A tryptophan on a β-strand was the most distinctive residue of the site on the target, a MaoC-like protein from Actinomycetes. The site also took in helices bearing aromatic and basic side chains, and a histidine-bearing loop. The binder was an 89-residue minibinder. All structures and effects on binding were computed, not measured, and reflected how a structure prediction model judged each interface.

Target sequence: MIGNIEPAAGAEIEPVVLHTDPTRVQRFGATTHNAHRIHYDTAYARAEGLADRVVMAQLHGTLFFRAATRYVGDPDAVLSVGWQNRAPAYVGTTLTVTGTVREVHDDRIVLGLEERDSDGTLCAAGEAVVARR

Starting binder: MRVHIDVRKFSPEERKRLFTLTPEELDRRVAEMLANPSDSSDYDPDSFDDDTEVPPSAFAIGDGYIILDIEFDEDDNLTLLGAKLDPSR

Here is the predicted structure of the unmutated complex.
Amino acid sequence: MIGNIEPAAGAEIEPVVLHTDPTRVQRFGATTHNAHRIHYDTAYARAEGLADRVVMAQLHGTLFFRAATRYVGDPDAVLSVGWQNRAPAYVGTTLTVTGTVREVHDDRIVLGLEERDSDGTLCAAGEAVVARR
Amino acid sequence: MRVHIDVRKFSPEERKRLFTLTPEELDRRVAEMLANPSDSSDYDPDSFDDDTEVPPSAFAIGDGYIILDIEFDEDDNLTLLGAKLDPSR
């Protein structure tokens, strides 16, 4: 993971992939204290107007943070992570975070990030800022 | 109750140990969560039906929350790889 590769704007970062099976979503929710039925109960989610149970916002943020941490090699070097939800991600989908180096500065690197489900739908889009190595 | 842990002083290996739950402990937490569901959520389904951009802070893991770096193994056990305090603080 640690290398001497010079960052360059437009370079693609290593993607992060997570299959969101119900067991993983339940375990993540239990760890993060997110007990809302919309994530675990299909009938309840449908009564709320969704097609199925949805992945929680914290999981989207977690995957963006994972992408940034993997890129810079040190979670303490991640200066910020921000994102916007763009579409529901339904439990059972495979989420893939891709990204590119957007800007290279003397002291920091800005990563542009996107998260897509297995149908190619953009579920979240965001940005991470990491300190230069 | 929010999970609020300052992990900035710990190495990645130390952080992993802090959040590695035993399988029994994780199963217990899952059972408790499913038996005691909540009608409140940090998820807002209306944010997907509107072309208006939602500010980035509205999608952070909340005010005073931490952002978790996690991994699932082949048996779906969760391991915490790292955590960071909400950068919007």
């Amino acid at each position: 993971m640690i290398g001497n590769i010079e960052p360059a704007a437009g370079a693609e970062i290593e993607p992060v992939v997570l299959h969101t099976d119900p067991t993983r979503v339940q375990r993540f929710g239990a760890t993060t204290h997110n007990a809302h039925r919309i994530h675990y109960d299909t009938a309840y989610a449908r009564a709320e107007g969704l097609a199925d149970r949805v992945v929680m916002a914290q999981l989207h943020g977690t995957l963006f943070f994972r992408a940034a941490t993997r890129y810079v090699g040190d979670p303490d070097a991640v200066l910020s992570v921000g994102w916007q939800n763009r579409a529901p991600a339904y439990v059972g989908t495979t989420l893939t975070v891709t990204g590119t180096v957007r800007e290279v500065h003397d002291d920091r690197i800005v990563l542009g990030l996107e998260e897509r489900d297995s149908d190619g739908t953009l579920c979240a889009a965001g940005e991470a800022v990491v300190a230069r190595r | 109750m929010r999970v609020h842990i300052d992990v900035r002083k710990f190495s990645p290996e130390e952080r992993k140990r802090l959040f590695t739950l035993t399988p029994e402990e994780l199963d217990r937490r899952v059972a408790e969560m499913l038996a005691n569901p909540s009608d409140s959520s940090d998820y807002d389904p209306d944010s997907f039906d509107d072309d208006t951009e939602v500010p980035p802070s509205a999608f952070a893991i909340g005010d005073g929350y931490i952002i978790l770096d996690i991994e699932f193994d082949e048996d779906d056990n969760l391991t915490l790889l790292g955590a960071k305090l909400d950068p919007s603080r």

Following L34K, the binder was predicted to bind more strongly than the starting design. In the binder's first helix, leucine had rested against target Y40. Lysine kept that contact and added a hydrogen bond to target Q26, plausibly because it combines a greasy stem with a polar tip. The pose shifted, and binder D76 no longer lay near the like-charged target D21. L34K was carried forward.

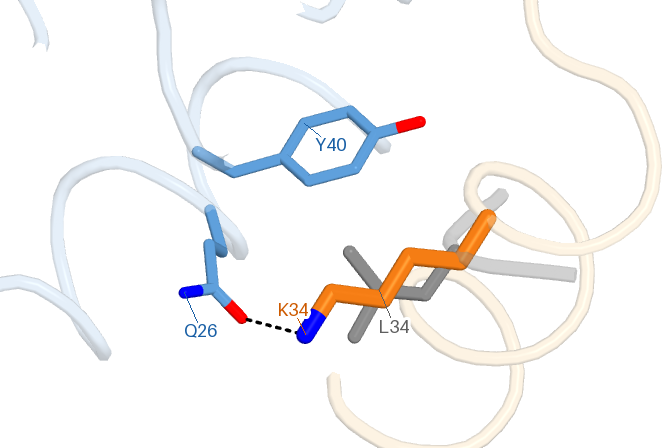
L34K is shown with target Q26 and Y40, the old side chain in gray, the new in orange and target residues in blue. Throughout, dashed lines are the polar contacts of just the one model drawn; the description keeps to bonds found in a majority of the models.

The next candidate carried I67P and I70A, and its predicted binding was far stronger than that of the running best. In the third strand, I67 had contacted target G61, F65, V81 and W83, whereas proline only grazed target T32 and Q58. A70 retained the contact with target F28 and added packing against target T62 and a backbone hydrogen bond to target R66. The pose shifted, and binder M1 and V3 paired backbone to backbone with target N85 and W83, respectively. This strand pairing may explain the gain, although neither substitution was isolated. Both were kept.

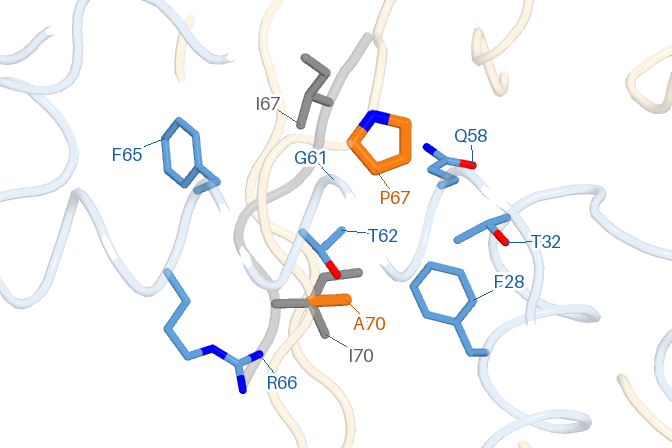
I67P and I70A are shown with target F28, T32, Q58, G61, T62, F65 and R66.

Per the model, M1A probably left recognition of the target intact. The N-terminal residue lost its packing against target A57 but kept its backbone hydrogen bond with target N85, which requires no particular side chain. The running best was unchanged.

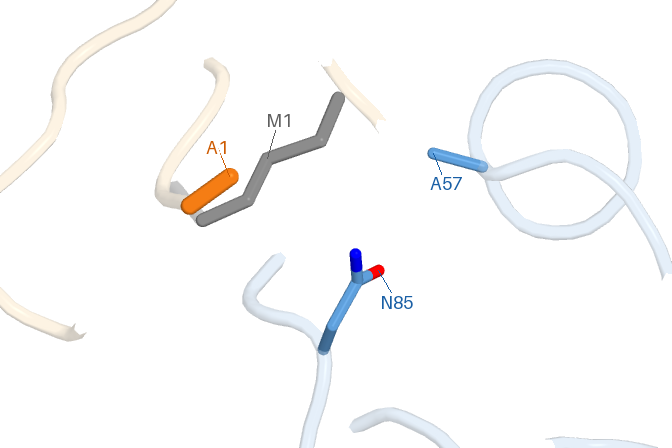
M1A is shown with target A57 and N85.

When F48S and F72E were introduced, the modelled complex was far weaker. Binder loop residue F48 had lain against target N85, A87 and P88, and third-strand F72 against target R24 and R27. The candidate could not be placed reliably, so its new contacts were unknown. Lost aromatic packing at either position was a plausible cause, and both substitutions were discarded.

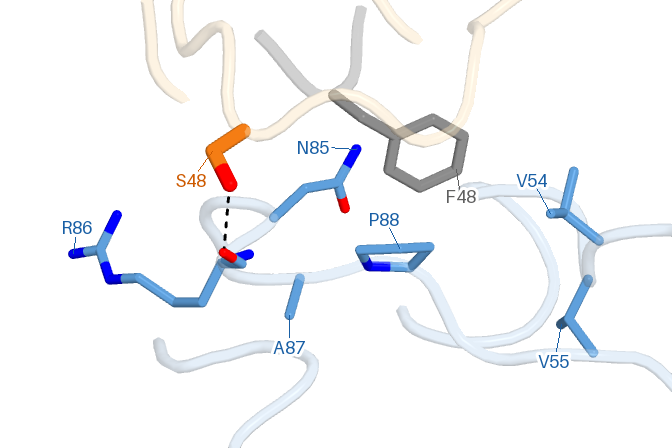
F48S is shown with target V54, V55 and N85 to P88.

The binder's third strand was changed by D69S and E71M, with no net effect on predicted binding. Serine gave up a salt bridge to target R66 and most contact with target F65, while methionine leaned on that arginine as glutamate had. The salt bridge appeared dispensable in this pair, which was not adopted.

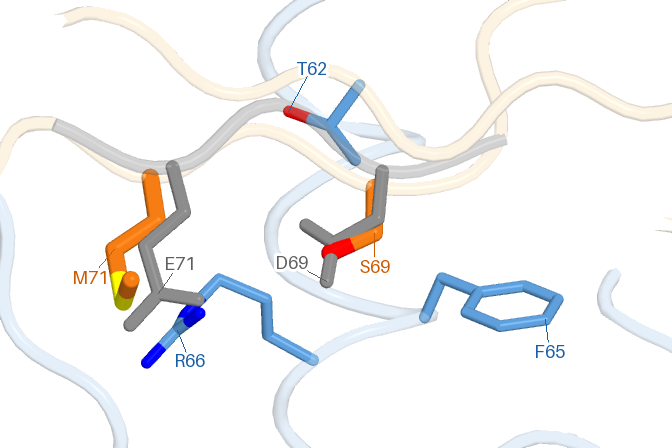
D69S and E71M are shown with target T62, F65 and R66.

Following R2Y, the binder was expected to bind about as strongly as before. In the first strand, arginine had touched target Q84, and tyrosine spread onto target G82 and W83 as well. The broader contact brought no evident benefit, and arginine stayed.

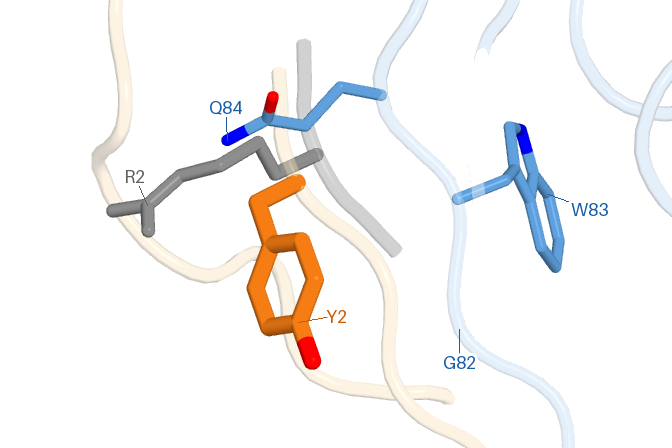
R2Y is shown with target G82, W83 and Q84.

For the candidate with D42H and L80Y, computed binding was on par with the running best. Binder loop position 42 exchanged a marginal contact with target N34 for one with target A57. In the fourth strand, L80 had packed against target T31 and T32, while tyrosine merely brushed the former. Neither substitution was retained.

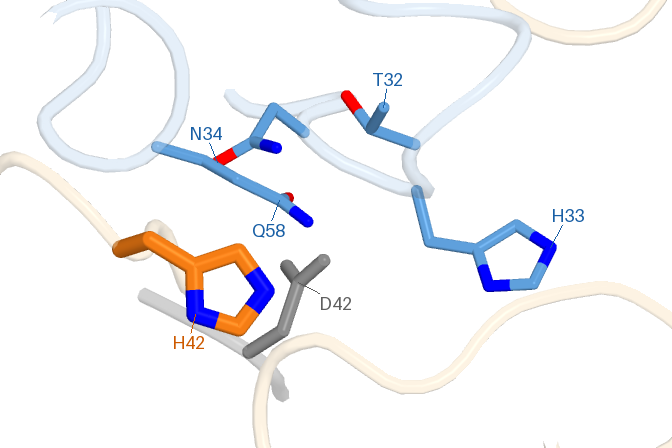
D42H is shown with target T32, H33, N34 and Q58, the old binder overlaid on the new pose.

According to the model, V3Y with R8S probably preserved recognition. First-strand Y3 kept valine's backbone pairing and packing with target W83 and reached target A57, while loop residue S8 largely lost arginine's contact with target L79. Binder M1 lost its hydrogen bond to target N85, and binder D39 gained a salt bridge to target R37. These changes may have offset each other, and the running best stood.

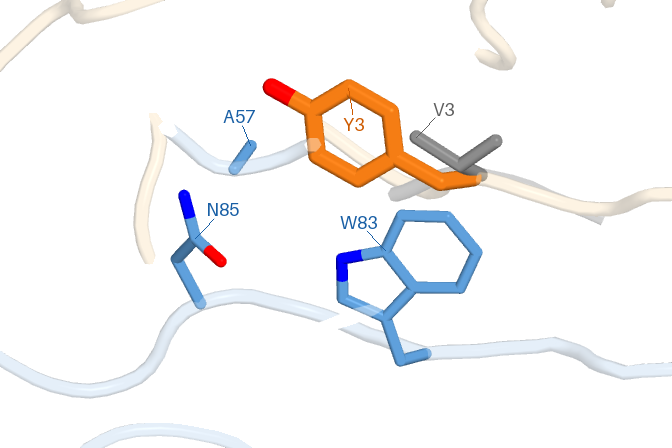
V3Y is shown with target A57, W83 and N85.

When F59L was introduced, the predicted strength of the complex was essentially no different. This binder loop residue still met target Q58 but no longer reached target W83, suggesting that the contact between the rings contributed little. F59 was retained.

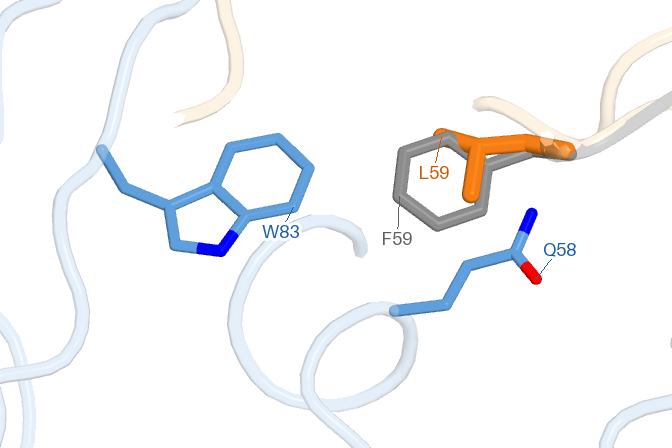
F59L is shown with target Q58 and W83.

The binder was altered by Y43E and L68D, and a large predicted impairment followed. Loop residue Y43 had contacted target I38, and third-strand L68 had contacted target F65. No dependable pose emerged. Carboxylates are costly to bury against such nonpolar partners, which may explain the loss, but the two effects could not be separated. Both substitutions were rejected.

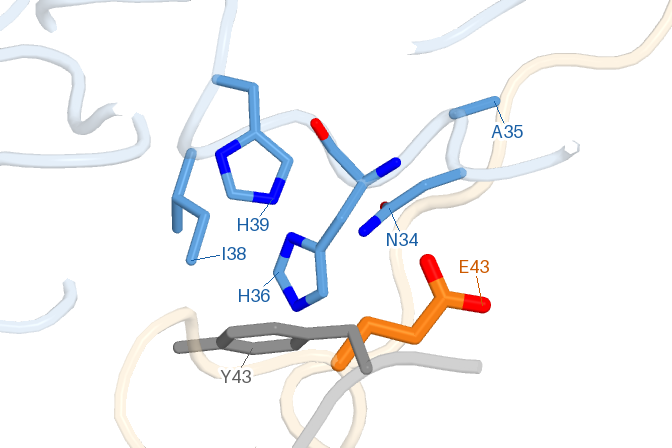
Y43E is shown with target N34, A35, H36, I38 and H39.

Following H4F and A70I, the binder was predicted to bind more weakly. First-strand H4 had skimmed target S80 to G82, whereas phenylalanine, in a shifted pose, met target F65 and made a backbone hydrogen bond to target Q58. I70 lost alanine's contacts with target T62 and R66 and scarcely reached target F28. Pairing with target W83 and N85 disappeared. Isoleucine at position 70 thus again coincided with an unpaired N-terminus, although H4F could also have been responsible. Neither was kept.

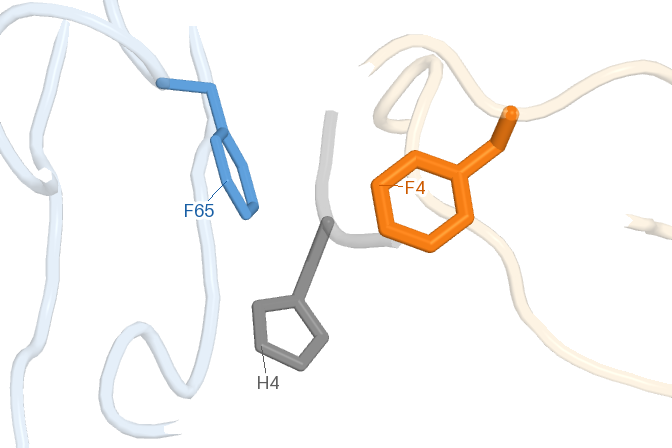
H4F is shown with target F65, the old binder overlaid on the new pose.

The V3I candidate was assessed next, and its modelled binding was comparable to that of the running best. Isoleucine, β-branched and suited to strands like valine, made the same backbone pairing and packing with target W83. Valine remained.

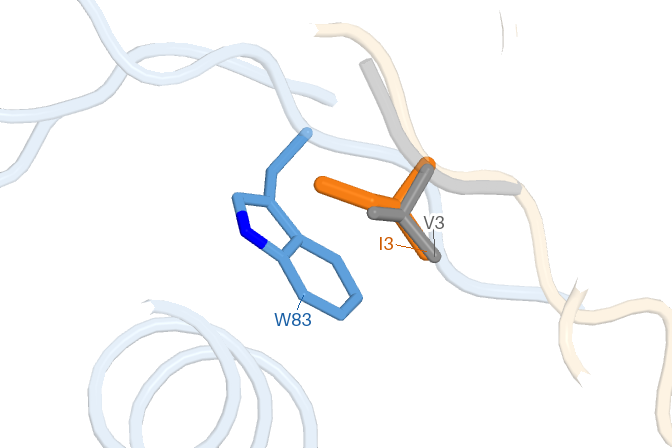
V3I is shown with target W83.

Per the model, M1A with V7L probably enhanced recognition. A1 again lost target A57 while holding the backbone of target N85. In the loop after the first strand, L7 kept valine's pairing and packing with target L79 and extended to target F65 and V78. Binder D46 also gained hydrogen bonds to target H39 and A57. Because M1A alone had been neutral, the longer hydrophobic reach of leucine was the likelier cause. Both substitutions were carried forward.

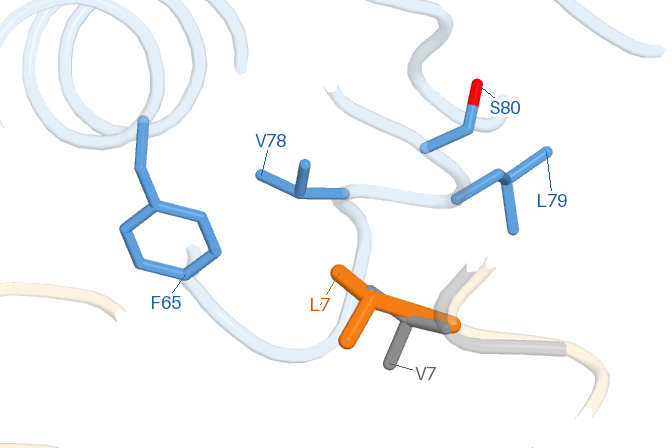
V7L is shown with target F65, V78, L79 and S80.

When V30M and S38T were introduced, the computed complex was weaker. In the first helix, M30 kept valine's contacts with target Q26 and R27 and added target A30. In the following loop, T38 lost serine's hydrogen bond to the backbone of target A35 and found no stable partner. Either that loss or the bulk of methionine may have been responsible, and the pair was dropped.

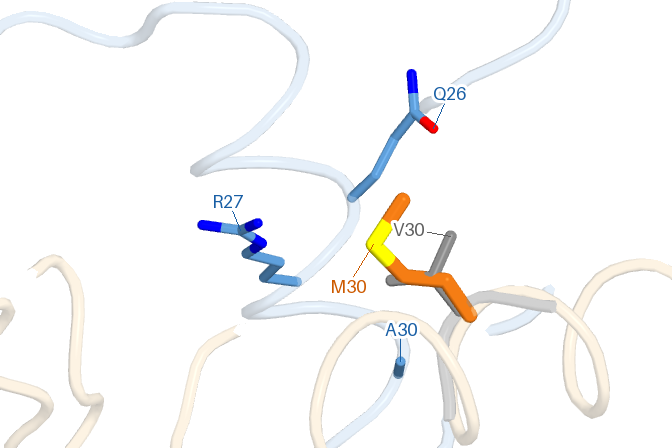
V30M is shown with target Q26, R27 and A30.

The binder was changed by D46N, with no net consequence for predicted binding. This loop aspartate had hydrogen-bonded to target H39 and A57 and touched target M56, whereas asparagine only grazed target N85. A new backbone hydrogen bond from binder S47 to target N85 may have compensated. D46 was retained.

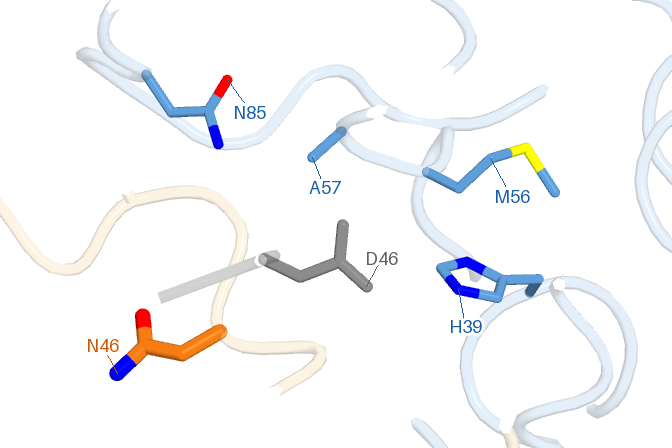
D46N is shown with target H39, M56, A57 and N85.

Following R2L and D6Y, both in the first strand, the binder was expected to bind more weakly. L2 kept little of arginine's contact with target Q84, and Y6 lost aspartate's faint contacts with target L79 and S80. Binder D69 and L81 also came away from target F65. These changes did not single out either substitution, and neither was adopted.

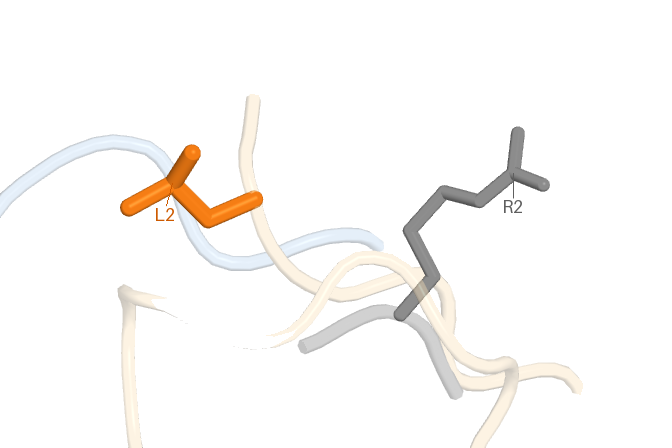
R2L is shown with the old binder overlaid on the new pose and no target residue near enough to draw.

The best design overall combined M1A, V7L, L34K, I67P and I70A. Its interface was modelled with confidence, and it was predicted to bind far better than the start.

Final binder: ARVHIDLRKFSPEERKRLFTLTPEELDRRVAEMKANPSDSSDYDPDSFDDDTEVPPSAFAIGDGYIPLDAEFDEDDNLTLLGAKLDPSR

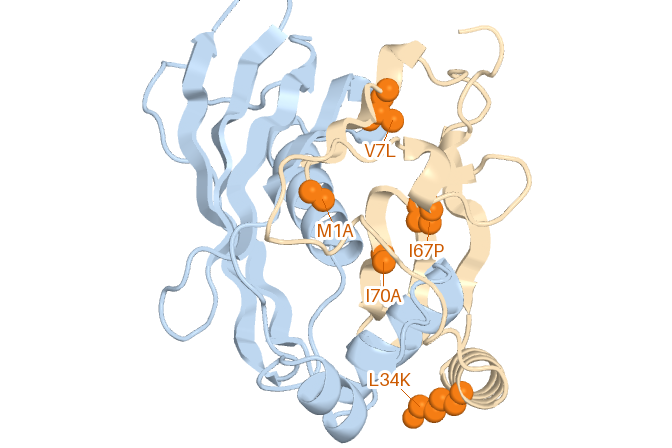
The final complex is shown with the target in pale blue, the binder in pale orange and side chains differing from the start as orange spheres.

Overall, the predictions favored a binder whose positions 1, 3, 5 and 7 paired through the backbone with target N85, W83, V81 and L79. Side chains at binder positions 1 and 3 could vary, while leucine appeared preferable at 7, where it reached target F65 and V78. They also favored proline at 67 together with alanine at 70, and lysine at 34 beside target Q26 and Y40. Paired substitutions that put polar or acidic residues in place of binder F48 and F72, or Y43 and L68, fared worst, which argued for keeping these positions aromatic or aliphatic. The combinations H4F with A70I, V30M with S38T, and R2L with D6Y were also predicted to be best avoided.